# Mutational analysis of a minibinder designed against an archaeal ASCH domain

The starting design was a helical minibinder of 92 residues, modelled against an ASCH domain-containing protein from a Candidatus Bathyarchaeota archaeon. All structures and binding outcomes were computed, and none were measured.

Target sequence: MKTLVFSKEYKNKILSGKKTSTLRLKTLLKKGDLVNIIVGGEKIGVAKIIQVKKVTLKELSTSEVIKDGFKSKKQLLKALRKHYPSANLTEQTTLYLITFLLQ

Starting design: NFEEFLDLAIGLFENSSSPEDFFKKLIKLKKEGKLTEEFREAAIEAFDSEDKAAQEYYKKGFSKYFGVDYEEVKKLSSEEFIELLFKKIKEQ

Predicted complex (target, then binder):
Amino acid sequence: MKTLVFSKEYKNKILSGKKTSTLRLKTLLKKGDLVNIIVGGEKIGVAKIIQVKKVTLKELSTSEVIKDGFKSKKQLLKALRKHYPSANLTEQTTLYLITFLLQ
Amino acid sequence: NFEEFLDLAIGLFENSSSPEDFFKKLIKLKKEGKLTEEFREAAIEAFDSEDKAAQEYYKKGFSKYFGVDYEEVKKLSSEEFIELLFKKIKEQ
Repeated sequence: MKTLVFSKEYKNKILSGKKTSTLRLKTLLKKGDLVNIIVGGEKIGVAKIIQVKKVTLKELSTSEVIKDGFKSKKQLLKALRKHYPSANLTEQTTLYLITFLLQ
Repeated sequence: NFEEFLDLAIGLFENSSSPEDFFKKLIKLKKEGKLTEEFREAAIEAFDSEDKAAQEYYKKGFSKYFGVDYEEVKKLSSEEFIELLFKKIKEQ
């Protein structure tokens, strides 16, 4: 079974449905895939991949930011820089917006 | 070509159920003669493209599986970690 790994801080947001997507620099995940959800090193469930959308950070909508678990794009960008400290993230950086549904 | 090796490496991270499963798949690739220098370079890029939580997840699994002190593994760059991983896999 495929796997998505998250920082421990996202456990409650994922379990409550406040976070239903993630932004990844690279992925081969596709719509319909089943993934183990690992948070803080522990499996908390299984999710189905609903959508994989190639986006730039500039193009993220308010709705997409909220579904990713953030109050604003500024907050989201701060978290991304923390998650990808060696990447030079800009507004034109492309990422994959992966939407998932806990089963 | 390099893109094919990069896709293989990304797939190994995403298609493994655990770090232990990932290491076993690498051992199989080694036995098949597929642990090449070009694949190692692709694995470095694939690992470096993972978010920090995923990187730590695999580093902790490595420490447990190969018996290397986590504090030493934690400090390694992506290149250093993949170099050490491939060395350990080749010893299997």

Binder helix 1 lay along the target loop spanning Lys26 to Leu28 and reached the target's first strand, while helix 3 met target Lys26. The following binder loop and helix 4 faced target Arg24, His83 and Tyr84, and a patch around target Val5.

## E14L

Binder Glu14, in helix 1, formed a backbone hydrogen bond with target Thr3 and also hydrogen-bonded to target Thr27 and the Leu28 backbone. Benchmarked against the starting design, the initial template, E14L ranked lower for predicted binding. Leucine kept the Thr3 bond and rested against target Lys2, Leu28 and Leu29, but this packing apparently did not replace the lost polar contacts.

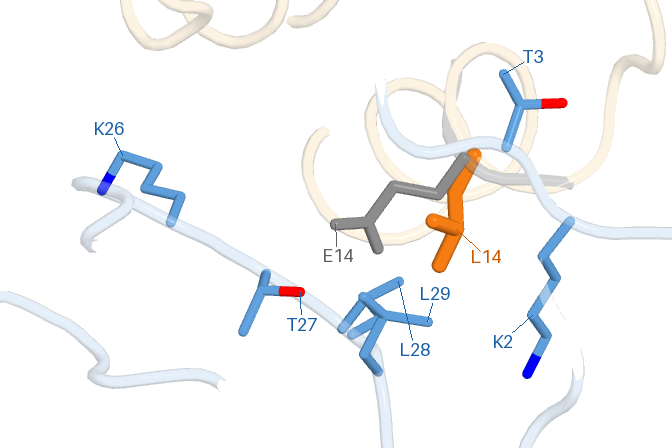
E14L, with the old side chain in gray, the new one in orange, and target residues including Thr3, Thr27 and Leu28 in blue. Throughout, dashed lines are the polar contacts of just the one model drawn; the description keeps to bonds found in a majority of the models.

## Y57V

Binder Tyr57, in helix 4, covered target Val5, Ile38 and Gly41. By prediction, Y57V left the binder holding the target far less tightly. The variant could not be placed reliably; valine was probably too short to span this patch.

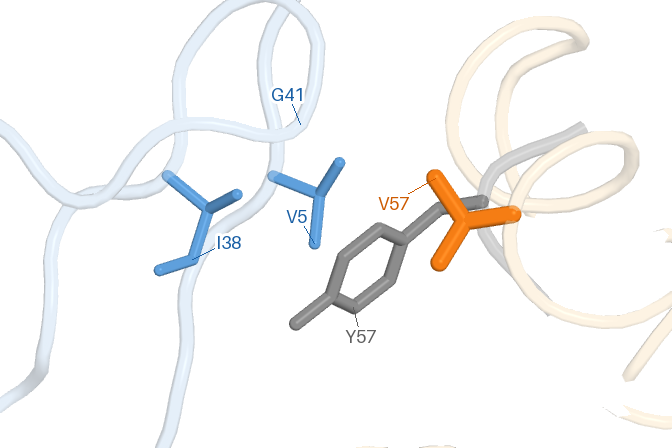
Y57V beside target Val5, Ile38 and Gly41.

## E45W

Binder Glu45, in helix 3, formed a salt bridge with target Lys26. In this binder, E45W sharply reduced predicted binding. Tryptophan lay against the lysine, while binder Ser49 lost contact with it. A neutral ring seemed a poor substitute for the charge pair.

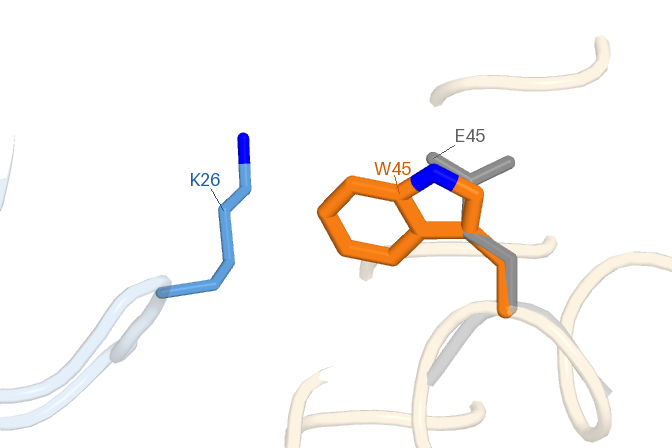
E45W beside target Lys26.

## E14D

E14D shortened the binder glutamate that engaged target Thr3, Thr27 and Leu28. Against the template, it ranked far lower for computed binding. Aspartate kept the hydrogen bonds to Thr27 and Leu28 but lost the backbone bond to Thr3, and binder Asp7 left Leu28. The shorter side chain may have been unable to reach the loop while the backbone held the strand.

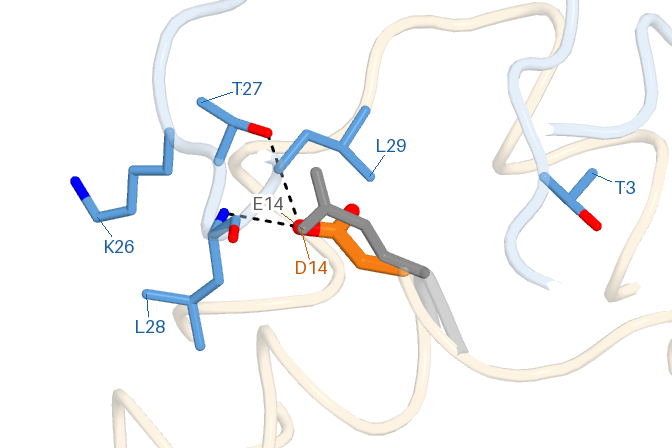
E14D with target Thr3, Thr27, Leu28 and Leu29.

## E14W

E14W put a bulky ring where binder Glu14 linked target Thr3 with Thr27 and Leu28. The mutation was expected to leave binding much weaker. No dependable pose emerged, so a poor fit in this polar site remained a conjecture.

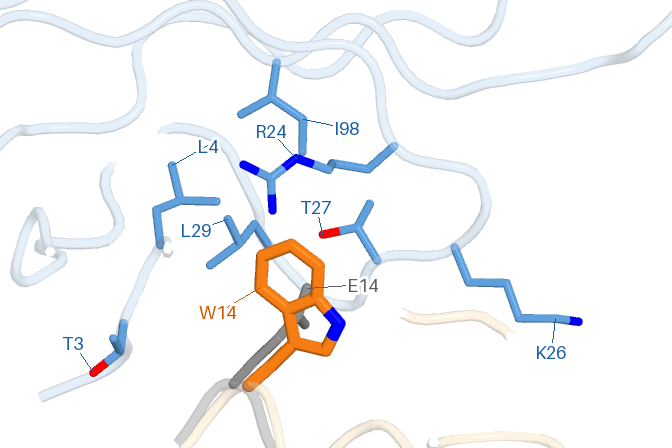
E14W with target Thr3, Arg24, Thr27 and Leu29.

## N15Y/S17Q

Binder Asn15, in helix 1, contacted target Lys2, while Ser17, in the next binder loop, grazed target Met1, Thr3 and Asn36. Together, N15Y/S17Q greatly reduced modelled binding. Tyrosine gained a hydrogen bond to Lys2, but binder Asp7, Ala54 and Tyr57 lost contact with target Leu28, Val5 and Gly41, respectively. This suggested a shifted binder, an effect attributable to neither mutation alone.

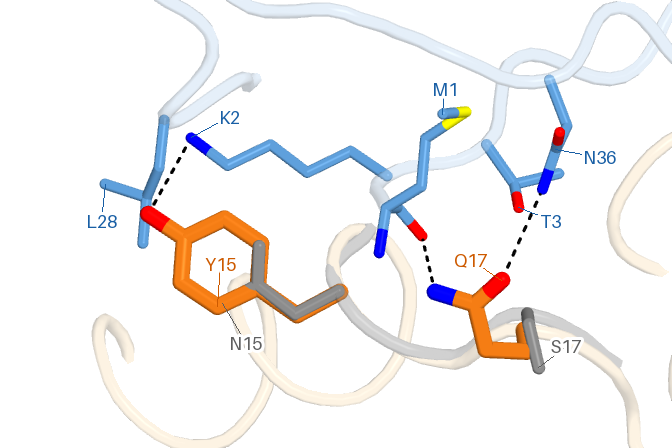
N15Y/S17Q near target Met1, Lys2, Thr3 and Asn36.

## E14L/N15V

This design replaced binder Glu14, the partner of target Thr3, Thr27 and Leu28, and binder Asn15, which touched target Lys2. Compared with the template, E14L/N15V ranked far lower for predicted binding. Leucine again lacked the hydrogen bonds to the loop, and valine only skimmed target Met1 and Lys2. Since E14L alone cost less, N15V probably added to the loss in this background.

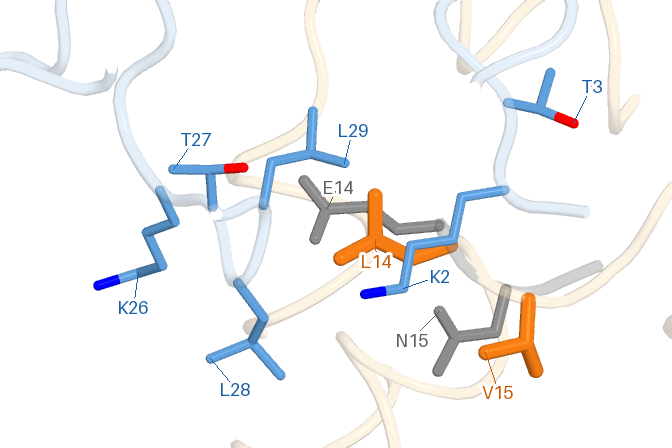
E14L/N15V with target Lys2, Thr3, Thr27 and Leu28.

## L6I

Binder Leu6, in helix 1, made marginal contact with target Lys26. In the models, L6I left binding about as tight as before. Isoleucine settled against Lys26, perhaps offsetting the contacts lost by binder Ile10 with target Leu28 and binder Ala54 with target Val5. The mutation was not kept.

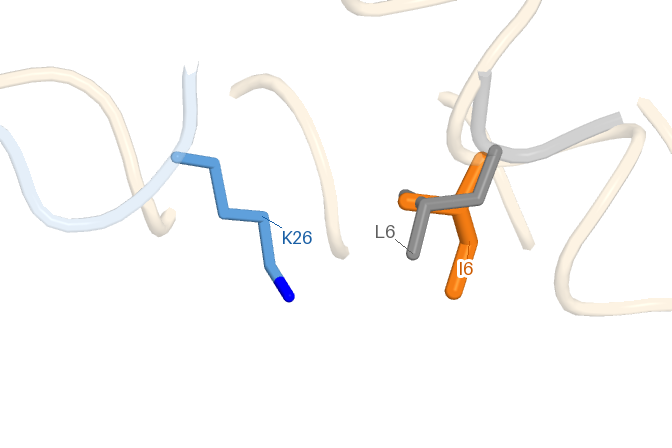
L6I beside target Lys26.

## S49W

Binder Ser49, in helix 3, sat against target Lys26. Here, S49W strongly reduced predicted binding. Tryptophan touched both target Leu25 and Lys26, so the contacts did not explain the decline, although the site may have had little room for bulk.

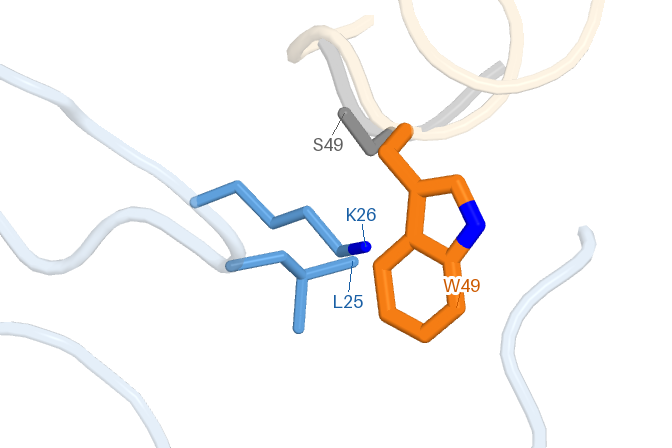
S49W beside target Leu25 and Lys26.

## F39L/E50S

Binder Phe39, in helix 3, had no persistent target contact, and binder Glu50, in the following loop, brushed target Tyr84. Benchmarked against the template, F39L/E50S ranked higher for predicted binding and became the new template. Neither position gained contacts, and binder Ala54 lost its contact with target Val5. Altered internal packing or loop geometry was a possible cause, but the mutations were not tested separately.

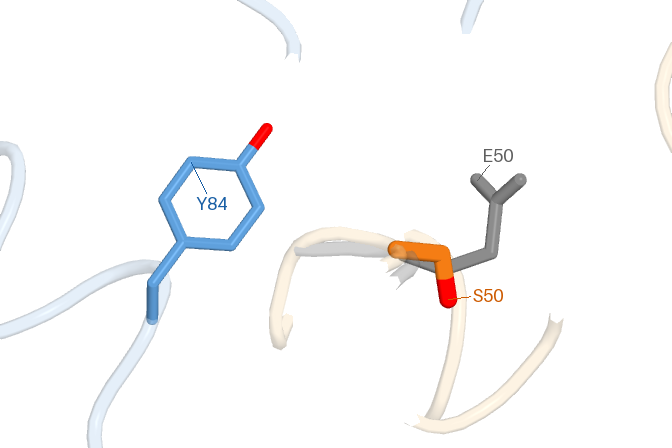
E50S near target Tyr84.

## Y57R

Y57R introduced a positive charge where binder Tyr57 covered target Val5, Ile38 and Gly41. The resulting binder was predicted to hold the target far less tightly. Its placement was uncertain, as with valine, suggesting that this nonpolar patch suited an aromatic ring better than a short or charged side chain.

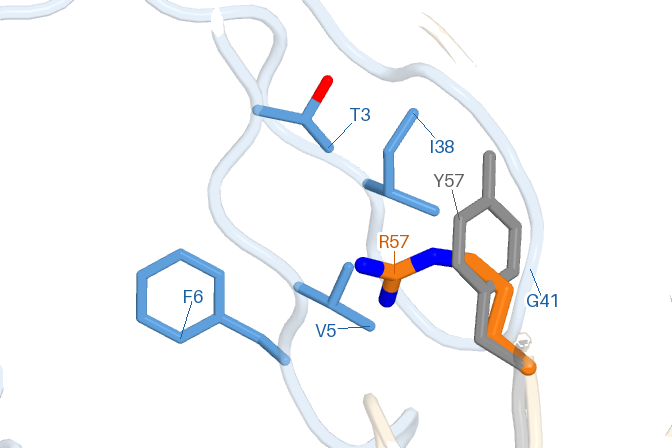
Y57R laid onto the template's pose, with target Val5, Ile38 and Gly41.

## E14R

E14R reversed the charge of the binder residue bonded to target Thr3, Thr27 and Leu28. In this binder, it greatly reduced computed binding. The complex could not be modelled with confidence. Arginine, longer and chiefly a hydrogen-bond donor, probably could not reproduce glutamate's role as an acceptor.

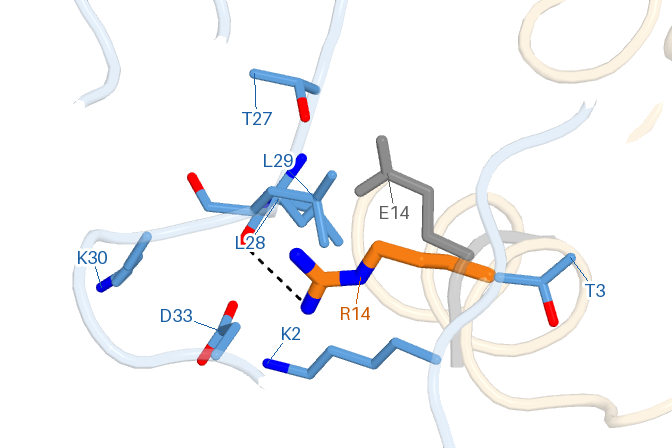
E14R with target Lys2, Thr3, Thr27 and Leu28.

## D51Q

Binder Asp51, in the loop before helix 4, formed a salt bridge with target Arg24 and touched target His83 and Tyr84. Relative to the template, D51Q ranked higher for predicted binding and was carried forward. Glutamine gave up the salt bridge but lay against the same residues and hydrogen-bonded to the target Leu23 backbone, probably through its longer reach and amide donor. Binder Lys52 shifted its packing from target His83 to Pro85, binder Ala54 regained target Val5, and binder Ala53 left target Phe6.

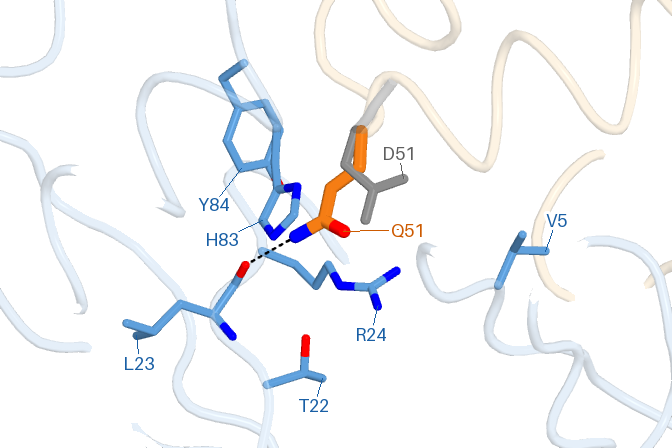
D51Q with target Leu23, Arg24, His83 and Tyr84.

## E72K/E79K

Binder Glu72 and Glu79, in helices 5 and 6, made no lasting contact with the target. E72K/E79K left modelled binding about as tight and was not adopted. The lysines also stayed off the interface, which likely explained the tolerance, although binder Lys52 lost contact with target Pro85.

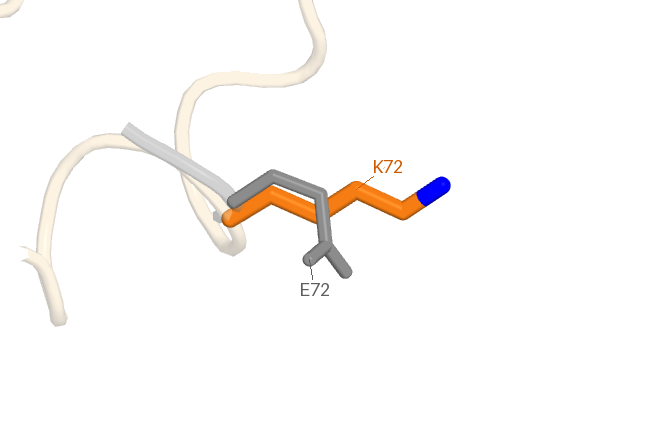
E72K, with no target residue near enough to be drawn.

## A53V

Binder Ala53, in helix 4, rested on target Ser7. In this design, A53V reduced predicted binding. Valine additionally reached target Val5 and Phe6, but the salt bridge between binder Glu45 and target Lys26 disappeared. The added bulk may have nudged the binder out of position.

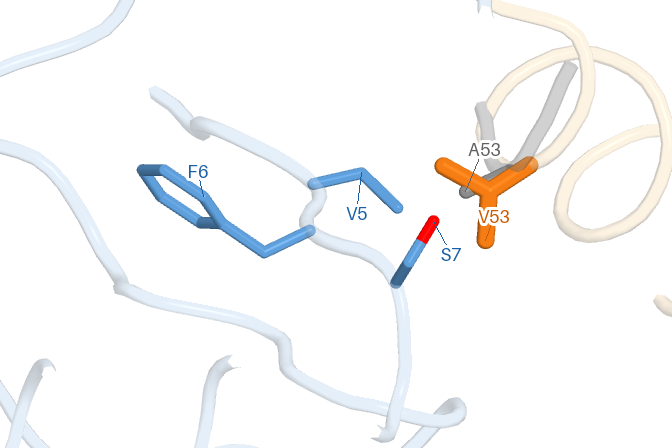
A53V beside target Val5, Phe6 and Ser7.

## K52R

Binder Lys52, in helix 4, shared a backbone hydrogen bond with target His83 and touched target Pro85. Against the template, K52R ranked about equally for predicted binding and was not retained. Arginine lost the Pro85 contact and approached the like-charged target Lys82, but preserved the backbone bond, which probably mattered more.

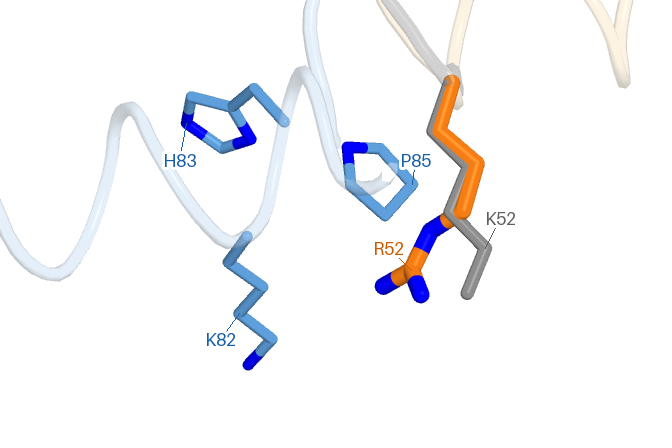
K52R with target Lys82, His83 and Pro85.

## D48E

Binder Asp48, in helix 3, scarcely reached target Ser86. D48E was expected to leave binding roughly as tight, and the template was unchanged. Glutamate added a hydrogen bond to Ser86, possibly worth little in competition with water.

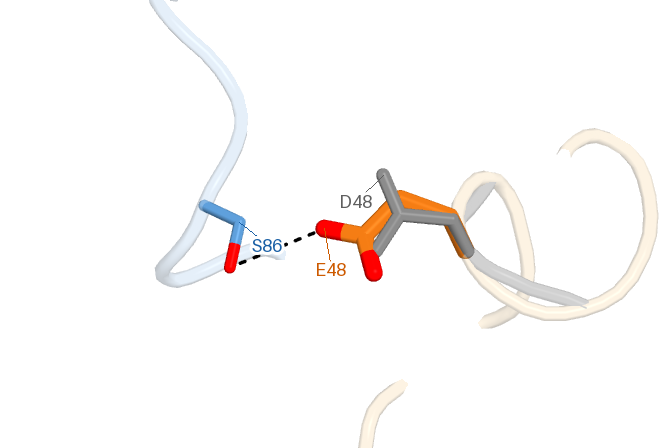
D48E beside target Ser86.

## E45K/Q51R

Binder Glu45 paired with target Lys26, while binder Gln51 engaged target Leu23, Arg24, His83 and Tyr84. In this binder, E45K/Q51R sharply reduced predicted binding. The new lysine made no stable target contact. Arginine kept the Leu23 hydrogen bond and added another to His83, but sat close to the positive Arg24. Repulsion at either site could have contributed.

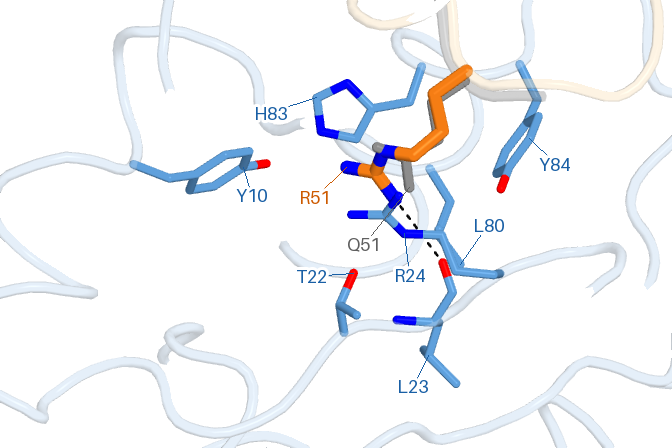
Q51R with target Leu23, Arg24, His83 and Tyr84.

## The final design

The best design overall carried F39L/E50S/D51Q. It ranked far above the starting design for predicted binding, and its interface was modelled with confidence.

Final sequence: NFEEFLDLAIGLFENSSSPEDFFKKLIKLKKEGKLTEELREAAIEAFDSSQKAAQEYYKKGFSKYFGVDYEEVKKLSSEEFIELLFKKIKEQ

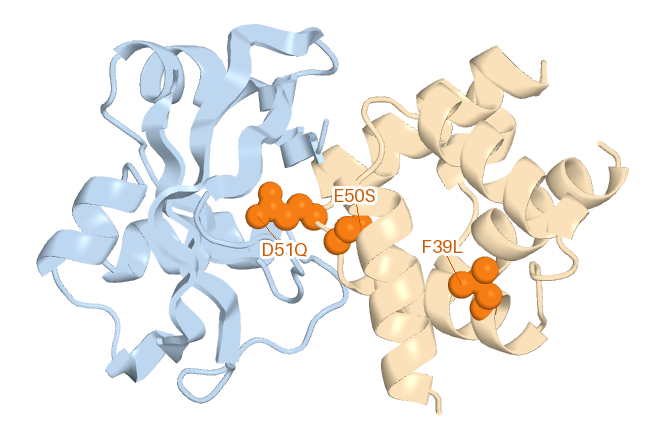
The final complex, with the target in pale blue, the binder in pale orange and the F39L/E50S/D51Q side chains as orange spheres.

## What the predictions favored

The predictions favored glutamate at binder position 14, linking target Thr3 to the Thr27–Leu28 loop, tyrosine at 57 over target Val5, Ile38 and Gly41, and an acidic residue at 45 opposite target Lys26. At binder position 51, a neutral amide reaching the target Leu23 backbone was preferred to a salt bridge with target Arg24. Binder Leu39 and Ser50 were favored as a pair, and position 52 held its backbone bond to target His83 with either lysine or arginine.

The models argued against shorter, hydrophobic or positive residues at binder position 14, loss of the ring at 57, extra bulk at 49 or 53, and positive charges placed together at 45 and 51. Added local contacts often brought no predicted benefit, particularly when established contacts were lost elsewhere.